The starting design is a 64-residue helical minibinder, and its target is a TonB C-terminal domain-containing protein from a Verrucomicrobiota bacterium.

Target: MAPEFHEEKPPPPKNAAKPAGPIKAPQAGVPGTMSITGAKAVAIYAPKPEYPYEAKSRHVTGSGVAVLSVDTASGTVTDATMAQSIGSPILDNATTSTFRRWRFQAGKVAPKVKVPITYTLTGASY

Starting design: QARLSDLSKRQLRLFLEMHRAFDKEGPEKAIANMSPEMRKLFEKNRALFEHSNGQEVREELARQ

The two are predicted to dock like this:
Amino acid sequence: MAPEFHEEKPPPPKNAAKPAGPIKAPQAGVPGTMSITGAKAVAIYAPKPEYPYEAKSRHVTGSGVAVLSVDTASGTVTDATMAQSIGSPILDNATTSTFRRWRFQAGKVAPKVKVPITYTLTGASY
Amino acid sequence: QARLSDLSKRQLRLFLEMHRAFDKEGPEKAIANMSPEMRKLFEKNRALFEHSNGQEVREELARQ
Repeated sequence: MAPEFHEEKPPPPKNAAKPAGPIKAPQAGVPGTMSITGAKAVAIYAPKPEYPYEAKSRHVTGSGVAVLSVDTASGTVTDATMAQSIGSPILDNATTSTFRRWRFQAGKVAPKVKVPITYTLTGASY
Repeated sequence: QARLSDLSKRQLRLFLEMHRAFDKEGPEKAIANMSPEMRKLFEKNRALFEHSNGQEVREELARQ
């Protein structure tokens, strides 16, 4: 439930990974976690990570999942970690260092933001 | 505008200046210090700017 009456795009459910029994009721994941789509809607500044030269020259690609911890009162990111590594320390570090600079509207962001991220040869996408 | 390719070269250069300012002094000070032209561009293209980065903007400038 968004705190506003905004049209919130539903996060893609993890239907394949979820037991079918408790639909819509259980908070099986991390309560107070916002999807990247919801987070973008309340961002003040959320730049994409740049694709580092060392990784780009070596054609290093991959996918992972970042989780941001947010002080909801200020909208500042207090921590960023990789819940699933991209498979490259260079890309993991570029991702988390950039995400620590993100800023959200105070009071409108959840305390956690989950960001599935993919690097291709054209850069980061999510 | 939905894409950086929809912006003029001048607008892309302003995006680079905005990214430098946001990165150096943070969003609050950078927004407060915007020129009227930069503010108009930012307000019209907030989402595009806020989710891009300087690398993307430099690459688009090189393409144009």

The binder lies along a target loop running from Ile44 to Tyr51. Its first and third helices gather around target Tyr45, its second meets Ile44 and Arg103, and a short loop and the fourth helix follow Lys48 through Tyr51. Every structure and effect on binding described here is computed rather than measured. Each mutant is compared with the parent sequence, the best design up to that point, and all edits are to the binder.

Problem: Is Glu28Leu predicted to favour binding or disfavour it?

Solution: It strongly disfavours it. Glu28, in the second helix, forms a salt bridge with target Arg103, which leucine cannot do, and the mutant cannot be placed reliably on the target. The charge pair may help hold this parent sequence in position.

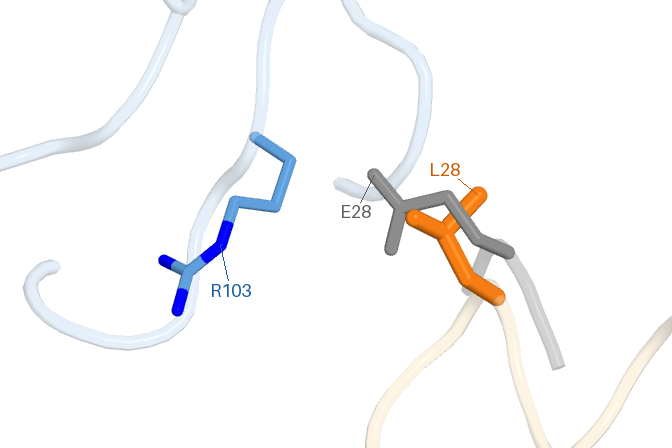
Glu28Leu beside target Arg103, with the old side chain gray, the new one orange and target residues blue. These views use one predicted model apiece and draw its polar contacts as dashes; only those that persist from model to model count as bonds in the text.

Problem: Relative to the parent sequence, is the Glu28Arg mutant predicted to bind more tightly or more loosely?

Solution: Much more loosely. The salt bridge to target Arg103 goes, and the arginine finds no lasting partner. Like charges may repel here, though losing the bridge could be explanation enough.

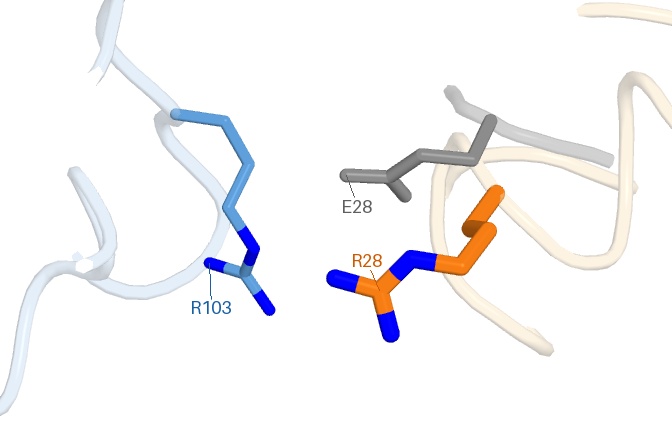
Glu28Arg and target Arg103.

Problem: What consequence does Gln55Ala have for predicted binding?

Solution: Binding becomes far weaker. Gln55, in the fourth helix, rests against target Glu50 and Tyr51, hydrogen-bonding to Glu50 through its own backbone and to the Tyr51 backbone through its side chain. Alanine lacks that reach and the amide, which may be why the mutant's position becomes uncertain.

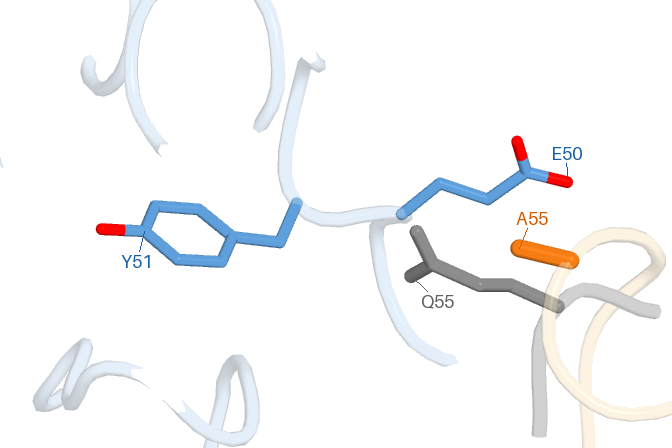
Gln55Ala with target Glu50 and Tyr51.

Problem: Is predicted binding worse or better with Asp23Glu?

Solution: Better. Asp23, in the first helix, hydrogen-bonds to target Tyr45 and forms a salt bridge with Arg101. Glutamate keeps both and also lies against Tyr45, so its extra methylene seems to give the acid a closer fit. This mutant becomes the parent sequence.

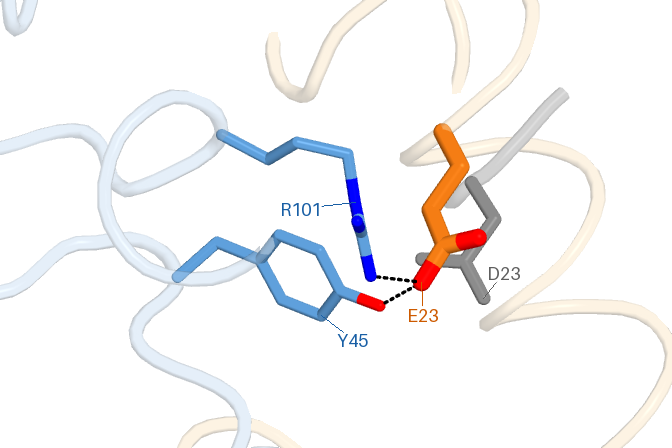
Asp23Glu with target Tyr45 and Arg101.

Problem: Does Gly54Met favour or disfavour binding in the model?

Solution: It favours it. Both residues only graze target Glu50, and binder Arg58 loses its salt bridge to that glutamate, so the contacts do not explain the gain. Replacing flexible glycine may steady the start of the fourth helix. The edit is carried forward.

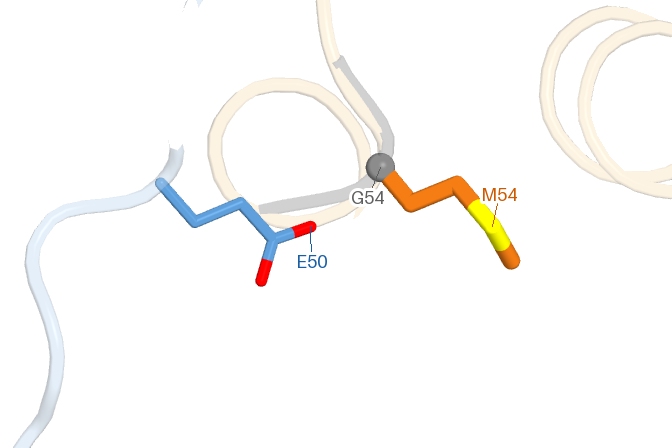
Gly54Met near target Glu50.

Problem: Is the Glu23Asp mutant expected to be a tighter or a looser binder than the parent sequence?

Solution: Looser. Aspartate retains the hydrogen bond to target Tyr45 and the salt bridge to Arg101 but no longer nestles against either. Binder Ser52 gains a backbone hydrogen bond to target Lys48, apparently too little to compensate. Glu23 stays.

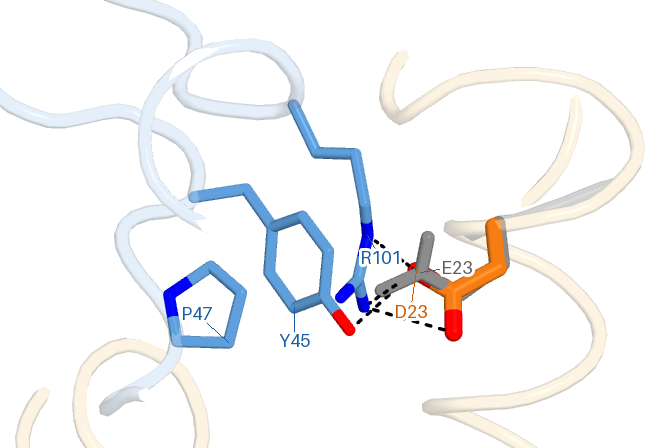
Glu23Asp with target Tyr45, Pro47 and Arg101.

Problem: What does Lys29Ala do to computed binding?

Solution: Essentially nothing. Neither lysine nor alanine at this second-helix position keeps contact with the target, so the interface probably has little to lose. The edit is not kept.

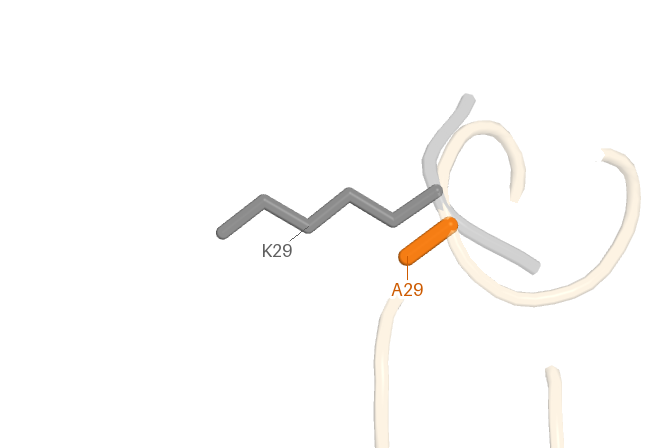
Lys29Ala, with no target residue near enough to draw.

Problem: Is modelled binding worse or better with Asn53Asp?

Solution: Far worse. Asn53, in the loop before the fourth helix, hydrogen-bonds to the backbone of target Lys48 and Pro49 and lies against Lys48 and Glu50. The mutant has no dependable placement. Aspartate has nearly the same shape, but it cannot donate a side-chain hydrogen bond and would bring negative charge near target Glu50; either could matter.

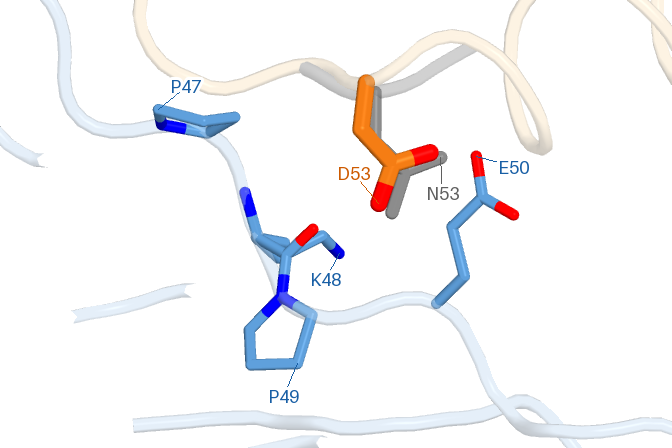
Asn53Asp laid onto the parent sequence's pose, with target Pro47, Lys48, Pro49 and Glu50.

Problem: Is Pro27Tyr expected to favour binding or disfavour it?

Solution: It heavily disfavours it. Pro27, in the second helix, sits against target Ile44 and Arg103. With tyrosine, the model cannot settle how the binder docks, perhaps because the large ring does not fit where the compact one did.

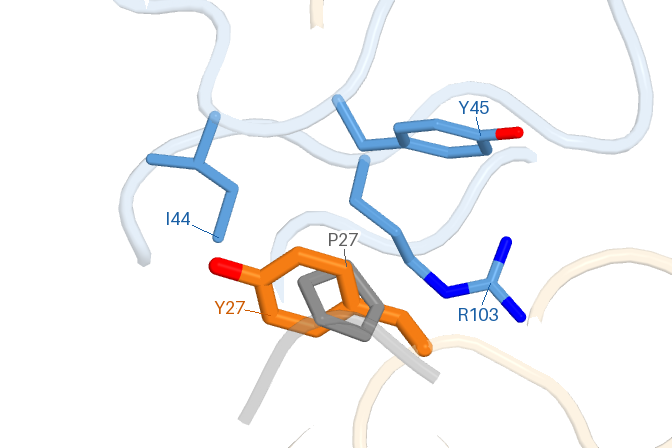
Pro27Tyr with target Ile44, Tyr45 and Arg103.

Problem: Relative to the parent sequence, is Pro27Gly predicted to give a tighter or a looser binder?

Solution: A much looser one, again with no trustworthy placement. Glycine offers no side chain to target Ile44 and Arg103 and frees the backbone. Since larger and smaller residues both fare badly, proline's shape and rigidity probably matter.

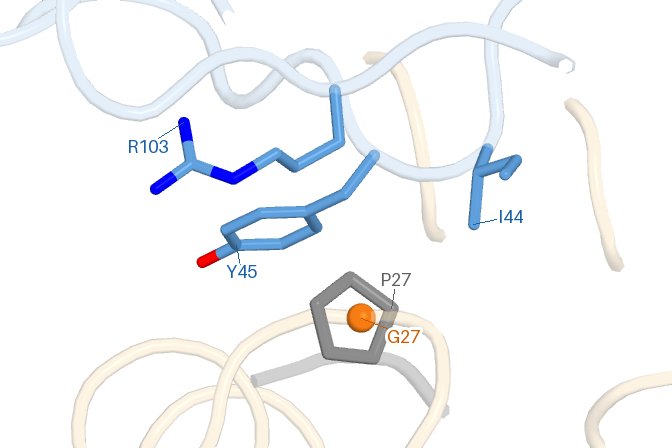
Pro27Gly with target Ile44, Tyr45 and Arg103.

Problem: What consequence does Glu50Ile have for predicted binding?

Solution: Binding becomes much stronger. The binder's Glu50, in the third helix, touches target Ile44 and makes a backbone hydrogen bond with Ala46. Isoleucine keeps that bond and spreads across Ala43, Ile44 and Tyr45, while binder Glu56 settles against target Lys48. A branched hydrocarbon likely suits this nonpolar patch better than a carboxylate, which is costly to strip of water. The edit joins the parent sequence.

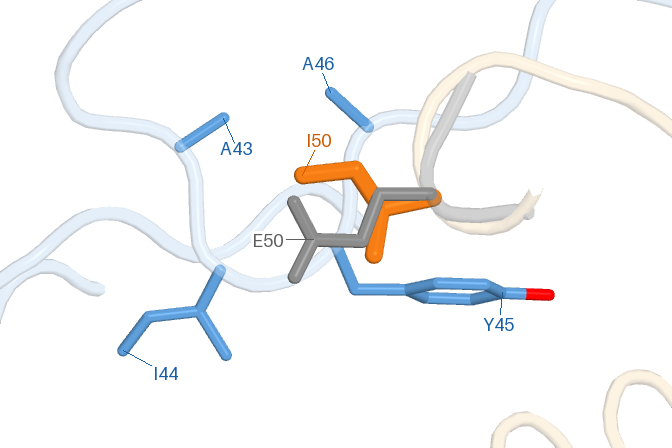
Binder Glu50Ile with target Ala43, Ile44, Tyr45 and Ala46.

Problem: Is computed binding worse or better with Asn53Thr?

Solution: Much worse. Threonine still touches target Lys48 and Glu50 but loses the hydrogen bonds to the Lys48 and Pro49 backbone. Binder Gln55 also lets go of target Tyr51, and Glu56 fits less closely against Lys48, although His51 gains a hydrogen bond to the target's Ala46 backbone. Together with the aspartate result, this suggests that the asparagine amide aligns this part of the interface.

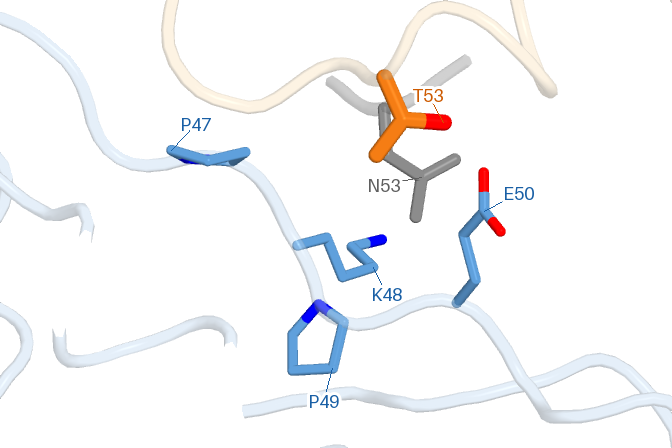
Asn53Thr with target Pro47, Lys48, Pro49 and Glu50.

Problem: In the present parent sequence, is Glu28Leu predicted to favour binding or disfavour it?

Solution: Neither, it seems. The salt bridge to target Arg103 is lost, but leucine reaches Ile44, and binder Pro27 gains contact with Tyr45. The same edit was very costly in the starting design, so the edits adopted since may have made the bridge dispensable. Glu28 is retained.

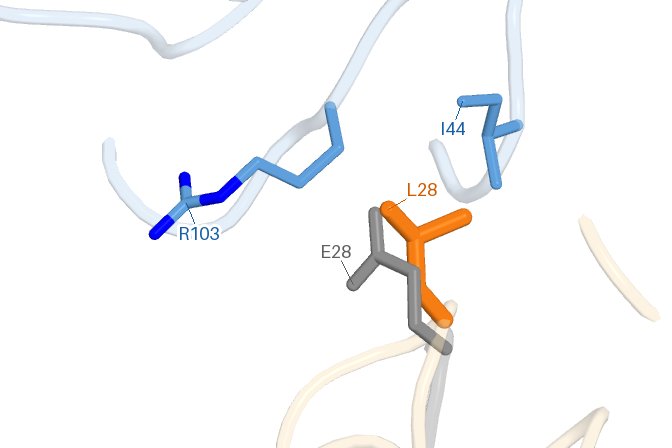
Glu28Leu with target Ile44 and Arg103.

Problem: Is the Glu23Ser mutant a tighter or a looser binder in the model?

Solution: Neither; predicted affinity roughly matches the parent sequence. Serine gives up target Tyr45 and trades the Arg101 salt bridge for a hydrogen bond. The contacts do not explain why this is tolerated when aspartate was not, though aspartate was tried before Ile50 arrived. Length and charge are evidently not strict requirements now. Glu23 remains.

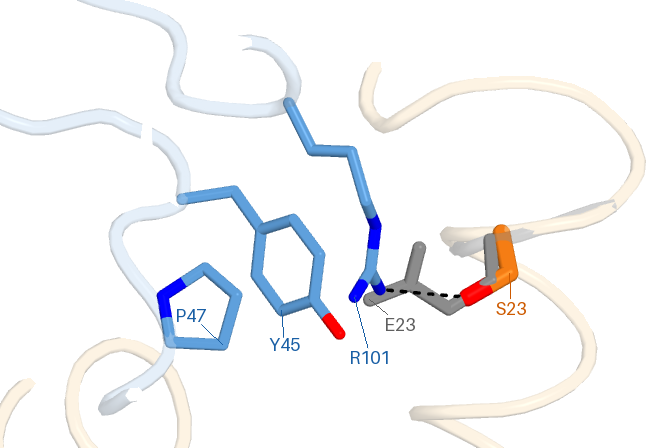
Glu23Ser with target Tyr45, Pro47 and Arg101.

Problem: With Ile50 in place, what consequence does Lys29Ala have for expected binding?

Solution: None to speak of. Both residues again lack any persistent contact with the target, and the parent sequence keeps its lysine.

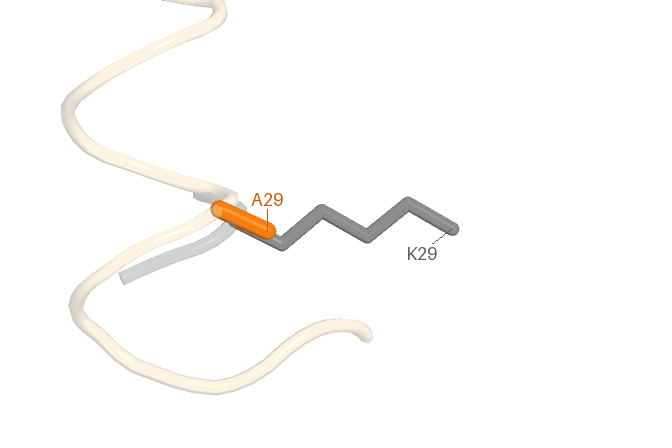
Lys29Ala, with no target residue within drawing range.

Problem: Is predicted binding worse or better with His19Asp?

Solution: Far worse. His19, in the first helix, both hydrogen-bonds to target Tyr45 and leans against it. Aspartate keeps only the hydrogen bond. Binder Phe49 and Ile50 also lose touch with Tyr45, and Gln55 no longer rests against target Tyr51. The histidine ring probably helps seat the tyrosine among its neighbours, so His19 stays.

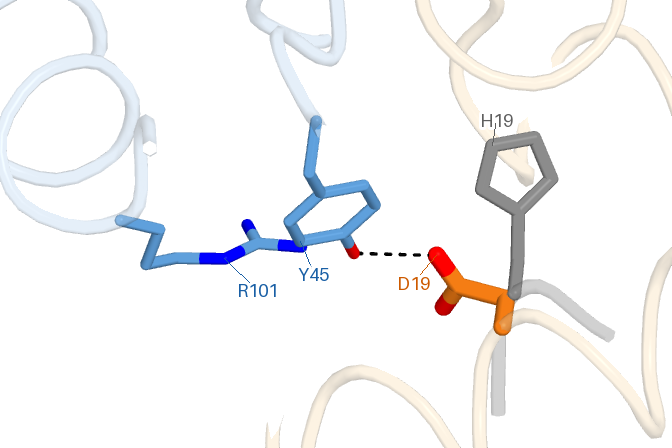
His19Asp with target Tyr45 and Arg101.

The best design overall is Asp23Glu + Glu50Ile + Gly54Met, with a confidently modelled interface and far better predicted binding than the start.

Final design: QARLSDLSKRQLRLFLEMHRAFEKEGPEKAIANMSPEMRKLFEKNRALFIHSNMQEVREELARQ

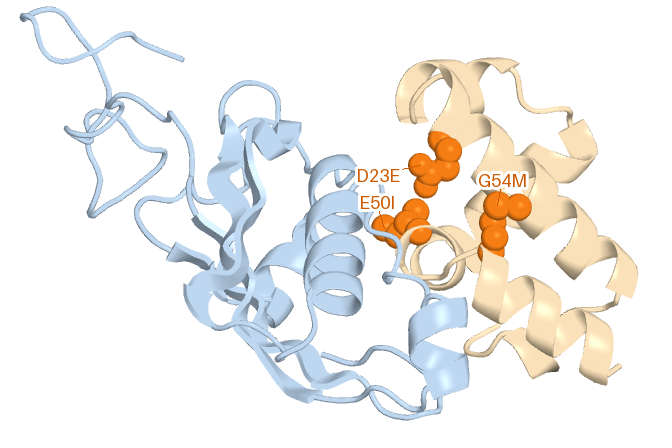
The whole final complex, with the target pale blue, the binder pale orange and side chains that differ from the start as orange spheres.

For this target, the predictions favour enclosing Tyr45 with binder His19, Phe22, Phe49 and a nonpolar Ile50 that also covers target Ala43 and Ile44. They favour compact Pro27 against target Ile44 and Arg103, and the amides of binder Asn53 and Gln55 for hydrogen bonds to the target backbone between Lys48 and Tyr51. Methionine is preferred to glycine at binder position 54, for uncertain reasons.

Binder glutamates at 23 and 28 complement target Arg101 and Arg103, although the final design tolerates serine at 23 or leucine at 28, and position 29 accepts lysine or alanine. The predictions argue against aspartate at 19, 23 or 53, threonine at 53, alanine at 55, tyrosine or glycine at 27, glutamate at 50 and, at least in the starting design, arginine or leucine at 28.